# Nanobody substitutions against a DUF309 domain-containing protein

A tryptophan, set on a helix beside several glutamates and a leucine, is the most distinctive residue of this site. The target is a DUF309 domain-containing protein from the Terrabacteria group, possibly a single domain of it, and the binder is a 115-residue nanobody. All structures and binding changes described here are computed, and none has been checked by measurement.

Target sequence: MNTELPARQPNNRRTDPASAGDEAARRGPLPAKVLEGIRLFNAREFFEQHEALEEAWLAEPGPVRDLYRGILQIGVGFYHLERQNFRGARNLLSYGMDRLEPFEPACRGVDVRGLRAAALRCRTDLERLGRERITEFDRSLIPRVRLDESVQVAPGQGGSQTSAASANPKG

Starting nanobody: EVQLVESGGGLVQTGDSLRLSCAASGSGFSDMASAWFRQAPGKQRELVARVAPDGSTRYADFAKVRFTISRDTAKQTVYLQMSSLRPEDTAVYYCAVVSPRDGYWGQGTQVTVSS

The two are predicted to dock like this:
């Protein structure tokens, strides 16, 4: 008998805007594993960023997990773009933008509005080019995830920390 | 859609071994990664071990020597073999099955290690 199916719902639900707007959830620290994932994203190591952010997402029981998931999905969109997978790139960029919407304009020092706007520009250009012209995509459009100077770093529980990103505070 | 059921937890003594199982139902299991996480009282949930679809594994530092993750794709089951258990391994252990788009958790199984 399997009466215990609630786990999928939290993983796939859009974060309620009221929950994402909770001051404590939006001001809390970023786990070291999330900062590692962002560093890897910004280095365009999109497969590796997904591993780091996946770990952080799965370890986070609260609604801020969708911030991590949304960044992960945008990065996987660019992973597919690099492999000329048009459908994968378009879909994952879309999923990530939707996941991130409740966290605008910023959450835990992450510039969410900037990331969503850049992802939208990338998806728009990708759709304009179409599958057969995907190699013409202007890779300079691929964004960095921006952190402000007030970013707080939480002690990690999921493994060794790397030395990247320690200078990116949040406002 | 994937549904997960963990089993194999319980009360054991320091030094004992225990094997956790996580049975998946639904489609797509073989194309997704599997992982075990744990959450001790008062602590955040942390990775224990992960196995990718290609069979590659990753372990937390505390687990590298004493724990082994494995999977049986035909049975759609992932295992965590735990040996040399210590009181600090006391936690609820959760199975997860994940891809970039979807993720599923089980309900957890309690492992309690007495001194």

Numbering is sequential along each chain, with no antibody scheme applied. In the starting model, the nanobody's CDR2 arginines, R50 and R58, face target glutamates E51, E54 and E55. Its CDR3 runs from the tryptophan-bearing helix (W57) across to target R69, V76 and Y95. Framework residues F37 and W105 rest on target L58, and framework L47 on target E55. Each round alters the best nanobody so far, called the reference.

Round 1. V98I enlarges a CDR3 valine that rests against target E54 and L58. Benchmarked against the reference, the starting design, the variant is predicted to rank lower for binding. It has no reliable placement on the target, so new contacts cannot be assigned. Isoleucine adds just one methylene, which suggests that there is little spare room against this helix.

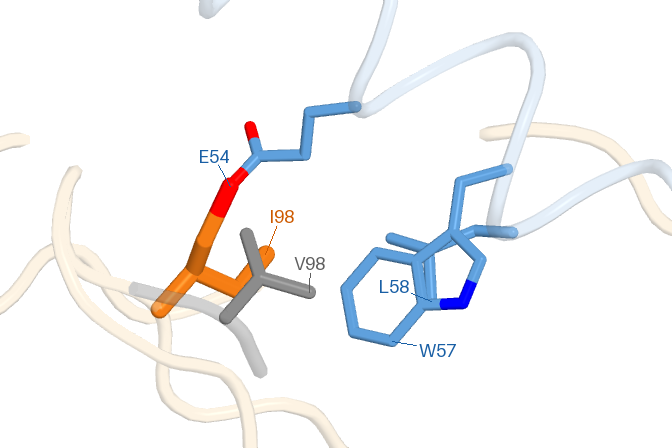
The V98I substitution near target E54, W57 and L58, with the old side chain gray, the new one orange and target residues blue, as in all close-ups. Each close-up shows one of several predicted models, with close polar atoms joined by dashes; the text counts only contacts that most of the models share.

Round 2. S99Q lengthens a CDR3 serine that has no consistent contact with the target. The variant is expected to associate less readily than the reference. Its bound position is uncertain, and with no serine contact to lose, the interface does not explain the result.

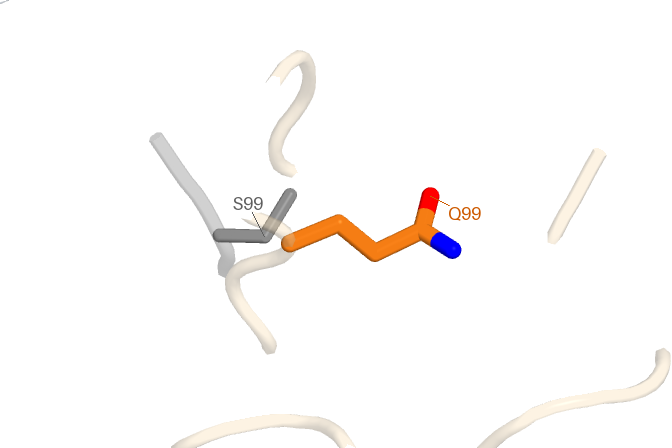
S99Q laid onto the earlier design's pose, with no target residue close enough to draw.

Round 3. V98R puts a long, positive side chain in place of the valine lying on target E54 and L58. Modeling suggests that it loosens binding relative to the reference, and no dependable complex emerges. Although the nearby glutamates could in principle pair with arginine, this result and that of V98I both point to a space suited to a compact nonpolar residue.

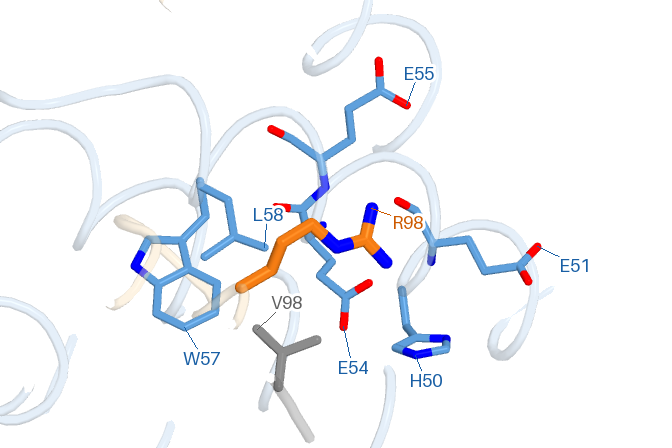
V98R laid onto the earlier design's pose, among target H50, E51, E54, E55, W57 and L58.

Round 4. R50K and Y104R are made together. In the reference, CDR2 R50 forms salt bridges with target E51 and E54, and CDR3 Y104 lies against target R8. The variant ranks below the reference in predicted binding and cannot be placed with confidence. Lysine keeps the charge but lacks arginine's broad hydrogen-bonding head, while an arginine at 104 could repel target R8. Either may be responsible.

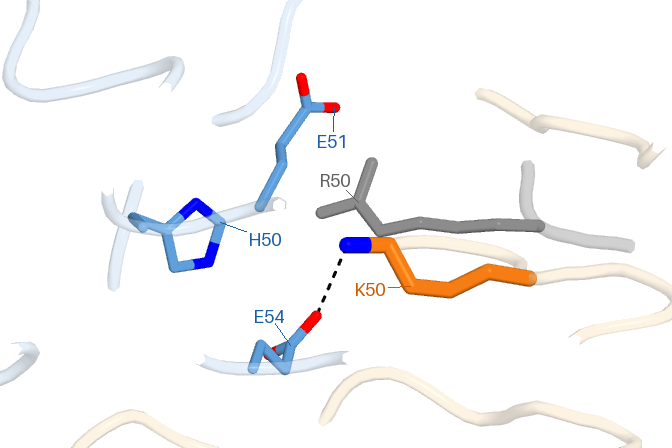
The R50K substitution with target H50, E51 and E54.

Round 5. D102S removes the negative charge from a CDR3 residue that only grazes target N12, W57 and R69. The variant is predicted to associate less readily than the reference, and its orientation is unresolved. Such faint original contacts leave the cause unclear.

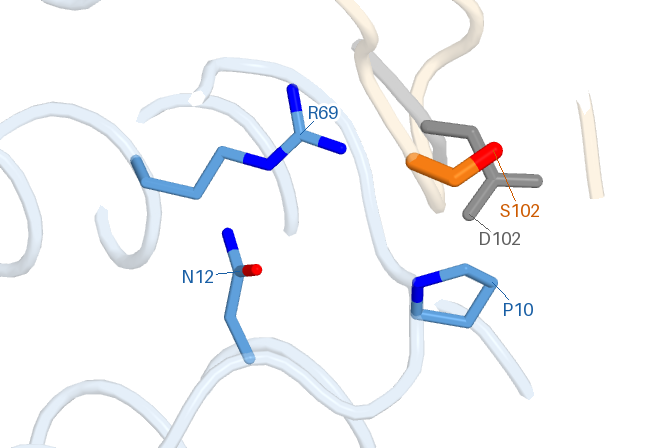
The D102S substitution with target P10, N12 and R69.

Round 6. R58T shortens a CDR2 arginine that forms a salt bridge with target E55 but also lies near the like charge of target K33. The computation suggests looser binding than the reference and yields no trustworthy pose. Threonine would remove both the attraction and the repulsion. The attraction may count for more in this design, though that need not hold in another pose.

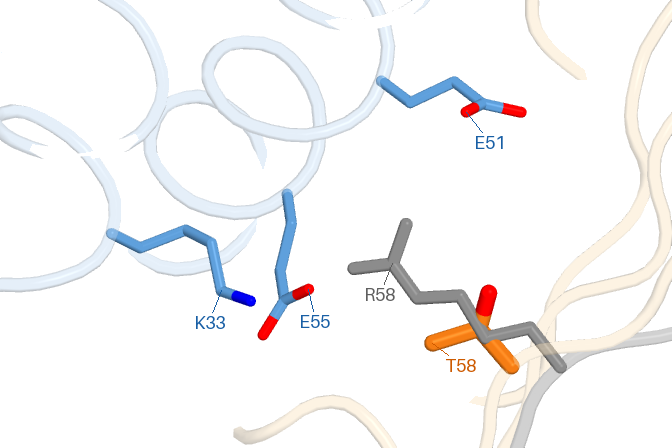
The R58T substitution with target K33, E51 and E55.

Round 7. R50E reverses the charge of the CDR2 arginine paired with target E51 and E54, while Y104N replaces the CDR3 ring on target R8. Against the reference, predicted binding ranks lower, and the nanobody finds no settled position. A glutamate facing glutamates should be repelled, but the loss of the tyrosine could also contribute.

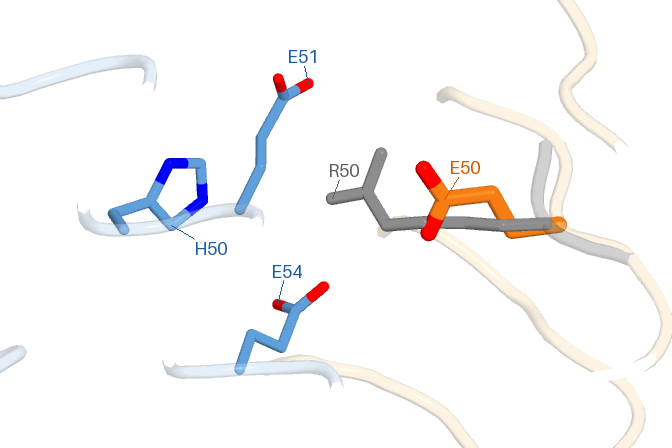
R50E laid onto the earlier design's pose, beside target H50, E51 and E54.

Round 8. D102F installs an aromatic ring in place of the CDR3 aspartate that brushes target N12, W57 and R69. The variant is expected to associate more readily than the reference, and D102F is carried forward. The pose shifts, yet F102 touches the same residues just as lightly, so direct contacts do not account for the gain. Because serine does not help, removing the charge seems insufficient, and the ring may influence how the loop sits.

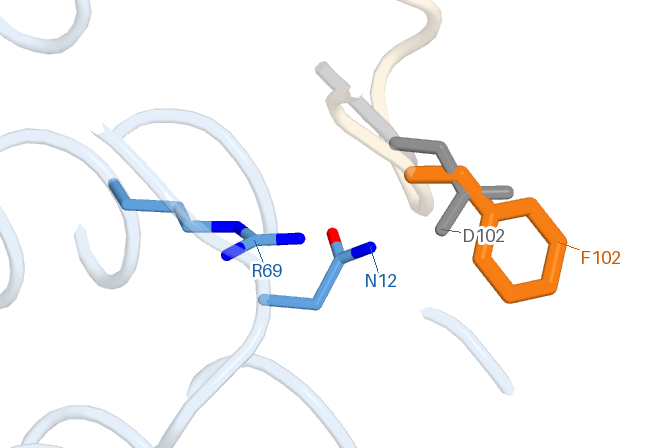
The D102F substitution with target N12 and R69.

Round 9. R58E and G103V are combined in the new reference, where CDR2 R58 pairs with target E55 and the backbone of CDR3 G103 hydrogen-bonds to target N12. Modeling suggests that the pair greatly loosens binding, leaving no credible bound arrangement. E58 would bring a negative charge toward target E55, and branched valine could crowd the loop. Their effects cannot be separated.

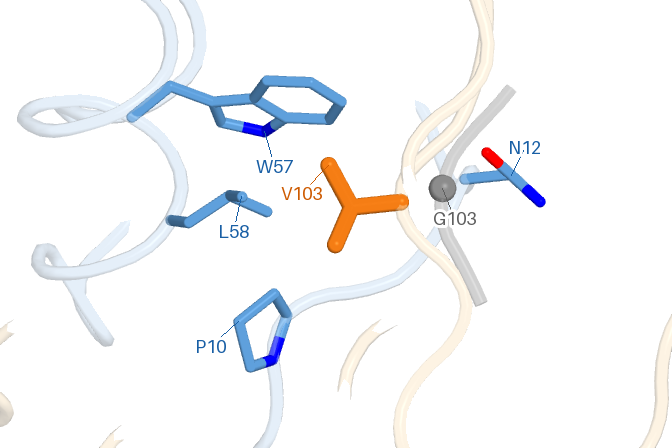
G103V laid onto the earlier design's pose, near target P10, N12, W57 and L58.

Round 10. M32R introduces a charge at a CDR1 methionine with no regular target contact. The variant is predicted to rank far below the reference for binding, and its placement is unreliable. The contacts offer no explanation, although methionine might support the nanobody's own loops.

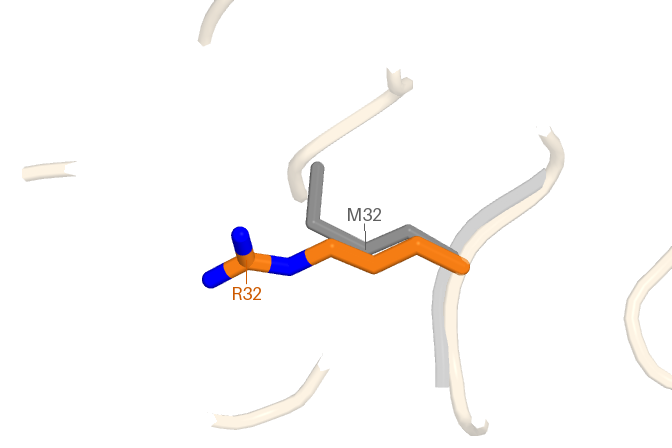
M32R laid onto the earlier design's pose, with no target residue within drawing range.

Round 11. R58T is paired with Y104L. In the reference, CDR2 R58 forms its salt bridge with target E55, and CDR3 Y104 only skims target N12. The variant is expected to associate much less readily, with no well-defined complex. R58T alone lowers predicted binding in round 6, but that is a different background, so the loss here cannot be assigned to either substitution.

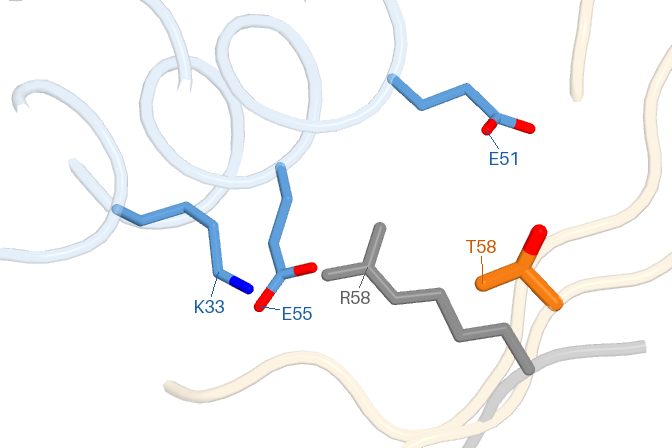
The R58T substitution beside target K33, E51 and E55.

Round 12. F102T exchanges the CDR3 phenylalanine, in light contact with target N12, W57 and R69, for a small polar residue. The calculation suggests much looser binding than the reference and leaves the pose undetermined. Aspartate, serine and threonine all fare worse than phenylalanine here, implying that bulk or nonpolar character matters despite the sparse contacts.

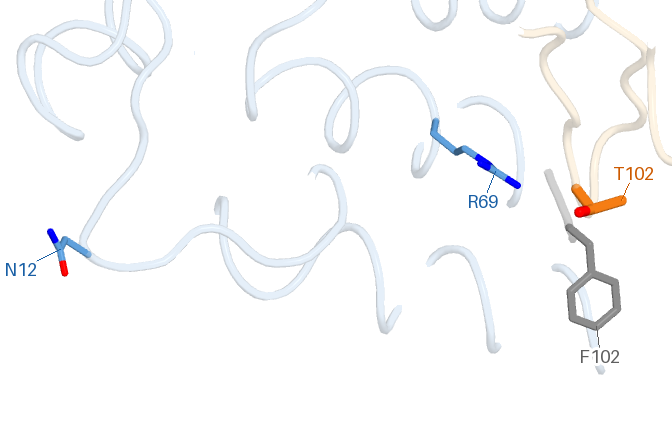
The F102T substitution with target N12 and R69.

Round 13. P53I replaces a CDR2 proline with no lasting target contact, and S99N replaces the CDR3 serine, which now grazes target W57. Benchmarked against the reference, the variant ranks higher for predicted binding, and both substitutions are kept. The pose shifts and N99 gains a backbone hydrogen bond to target R69, while I53 has no stable contact. Asparagine may favor a loop shape that the longer glutamine does not, but removing the proline could equally have moved the nanobody.

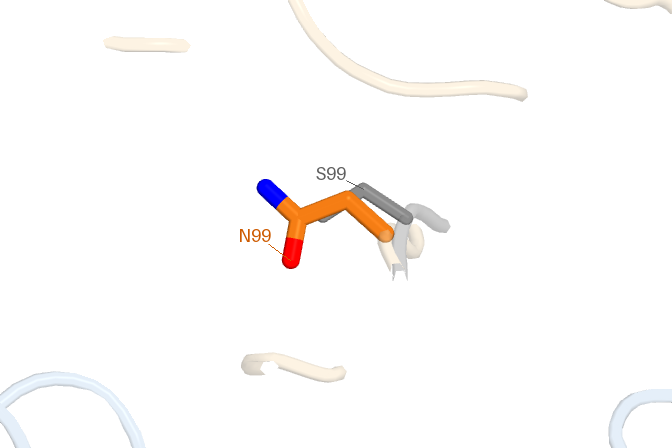
The S99N substitution, with no target residue near enough to be drawn.

Round 14. R58H and R101W are made together. CDR2 R58 now lies near target K33 without its salt bridge. CDR3 R101 hydrogen-bonds through the backbone to target R69, and both hydrogen-bonds to and lies against target Y95. The variant is predicted to associate far less readily than the reference and has no convincing pose. A rigid tryptophan may be unable to reproduce arginine's fit to Y95, although the histidine's share is unknown.

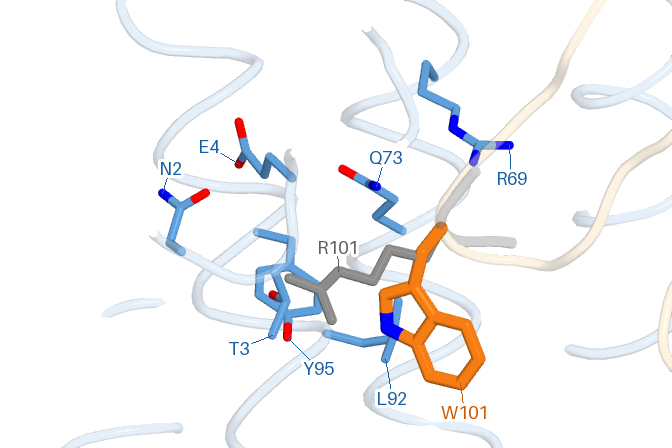
R101W laid onto the earlier design's pose, with target residues including R69, Q73, L92 and Y95.

Round 15. G103M adds a long side chain to the CDR3 glycine, which at this stage makes only glancing contact with target W57 and R69. Modeling suggests a large loss of binding relative to the reference, with no secure placement. Methionine probably needs more room than is available beside the tryptophan.

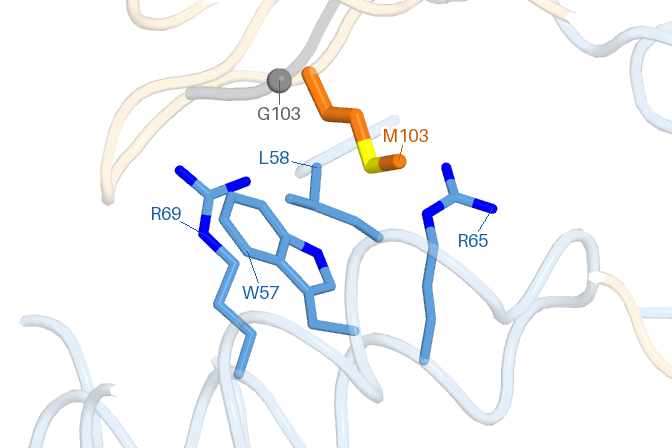
The G103M substitution with target W57, L58, R65 and R69.

Round 16. R50K and R101N replace the CDR2 arginine paired with target E54 and the CDR3 arginine engaging target R69 and Y95. Predicted binding ranks far below the reference, and the bound geometry is uncertain. Asparagine may be too short to lie along Y95, and lysine may pair less well with E54. Neither substitution is tested alone.

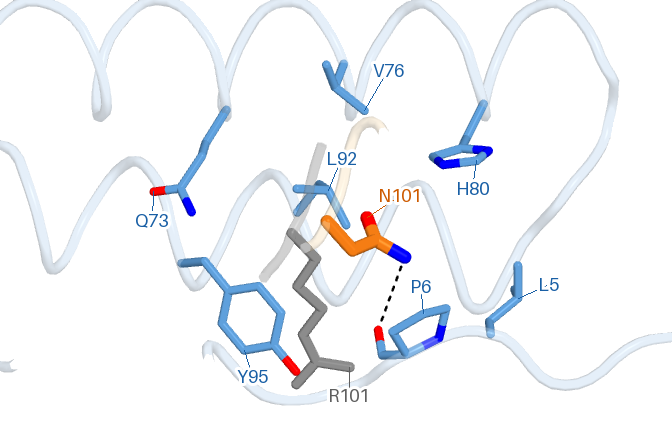
The R101N substitution with target residues including Q73, V76, L92 and Y95.

Round 17. G103A adds a methyl group to the CDR3 glycine that brushes target W57 and R69. The variant is expected to associate much more readily than the reference, and it becomes the new reference. In a shifted pose, A103 rests on target W57 and makes a backbone hydrogen bond to target N12. Nanobody R58 also gains packing against target E51 and a hydrogen bond to its backbone. A methyl group plausibly fills a space too small for methionine, and perhaps for valine, while steadying the loop.

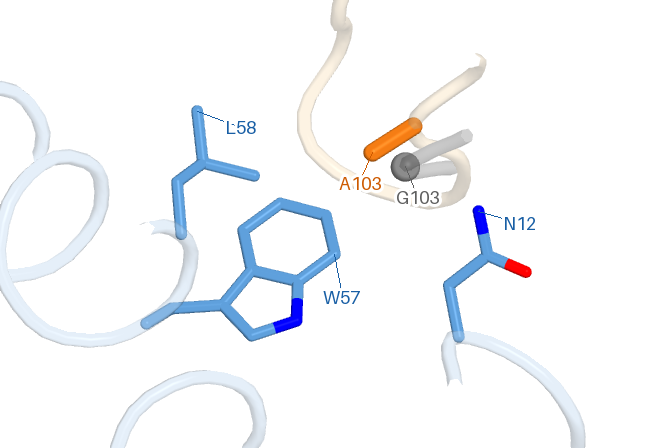
The G103A substitution with target N12, W57 and L58.

Round 18. R58T is applied to this reference, in which CDR2 R58 lies against target E51, hydrogen-bonds to its backbone and forms a salt bridge with target E55. The modeled complex suggests that binding is essentially unchanged, and the reference is retained. T58 has no persistent contact, but the pose shifts and nanobody R50 gains a salt bridge with target E51. That compensation, or the altered CDR3, may explain why the same substitution is tolerated here and not in round 6.

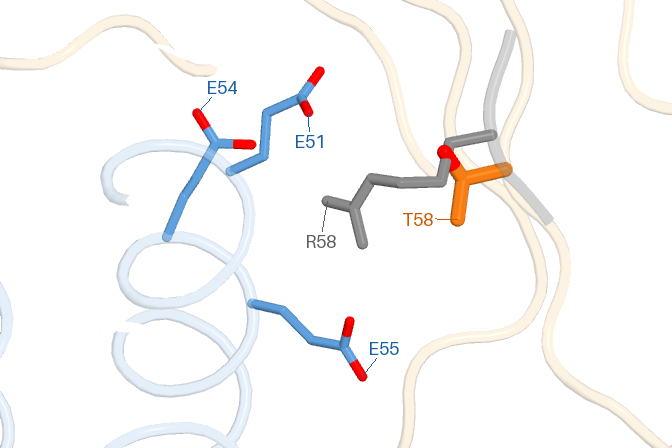
The R58T substitution with target E51, E54 and E55.

The best design overall is the round 17 variant, carrying P53I, S99N, D102F and G103A. Its predicted binding is far better than that of the starting nanobody, and its interface is modeled with confidence.

Final nanobody: EVQLVESGGGLVQTGDSLRLSCAASGSGFSDMASAWFRQAPGKQRELVARVAIDGSTRYADFAKVRFTISRDTAKQTVYLQMSSLRPEDTAVYYCAVVNPRFAYWGQGTQVTVSS

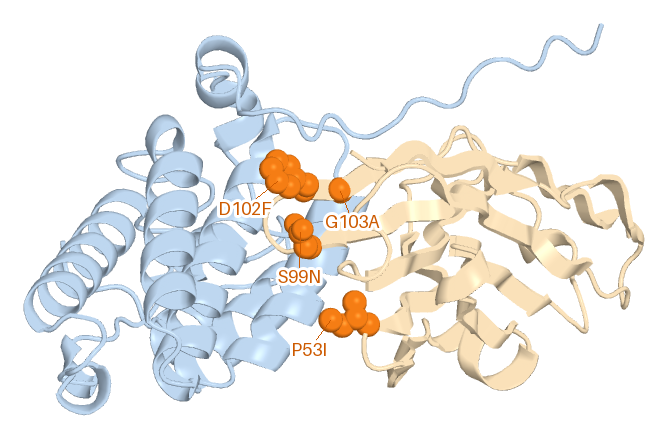
The whole final complex, with the target pale blue, the nanobody pale orange and side chains that differ from the start as orange spheres.

Against this target, the predictions favor compact nonpolar residues on the helix bearing W57 and L58. Nanobody V98 covers target E54, W57 and L58, and A103 sits on W57 with a backbone bond to target N12. Framework F37, L47 and W105 cover neighboring helix surface. Nanobody P100 rests on target V76 and makes a backbone bond to target Q73, although none of these four positions is varied.

The preferred design also keeps arginine at 50, paired with target E54, and at 101, engaging target R69 and Y95, though the evidence comes only from combined substitutions. Arginine at 58 suits target E51 and E55 but appears replaceable by threonine in the final background. Phenylalanine is favored at 102 despite little direct contact, and I53 and N99 are supported only as a pair.

The predictions argue against side chains larger than valine at 98 or alanine at 103, small polar residues at 102, glutamine at 99 and arginine at 32. Less directly, they also discourage acidic residues at 50 and 58, where the nanobody faces the target's glutamates.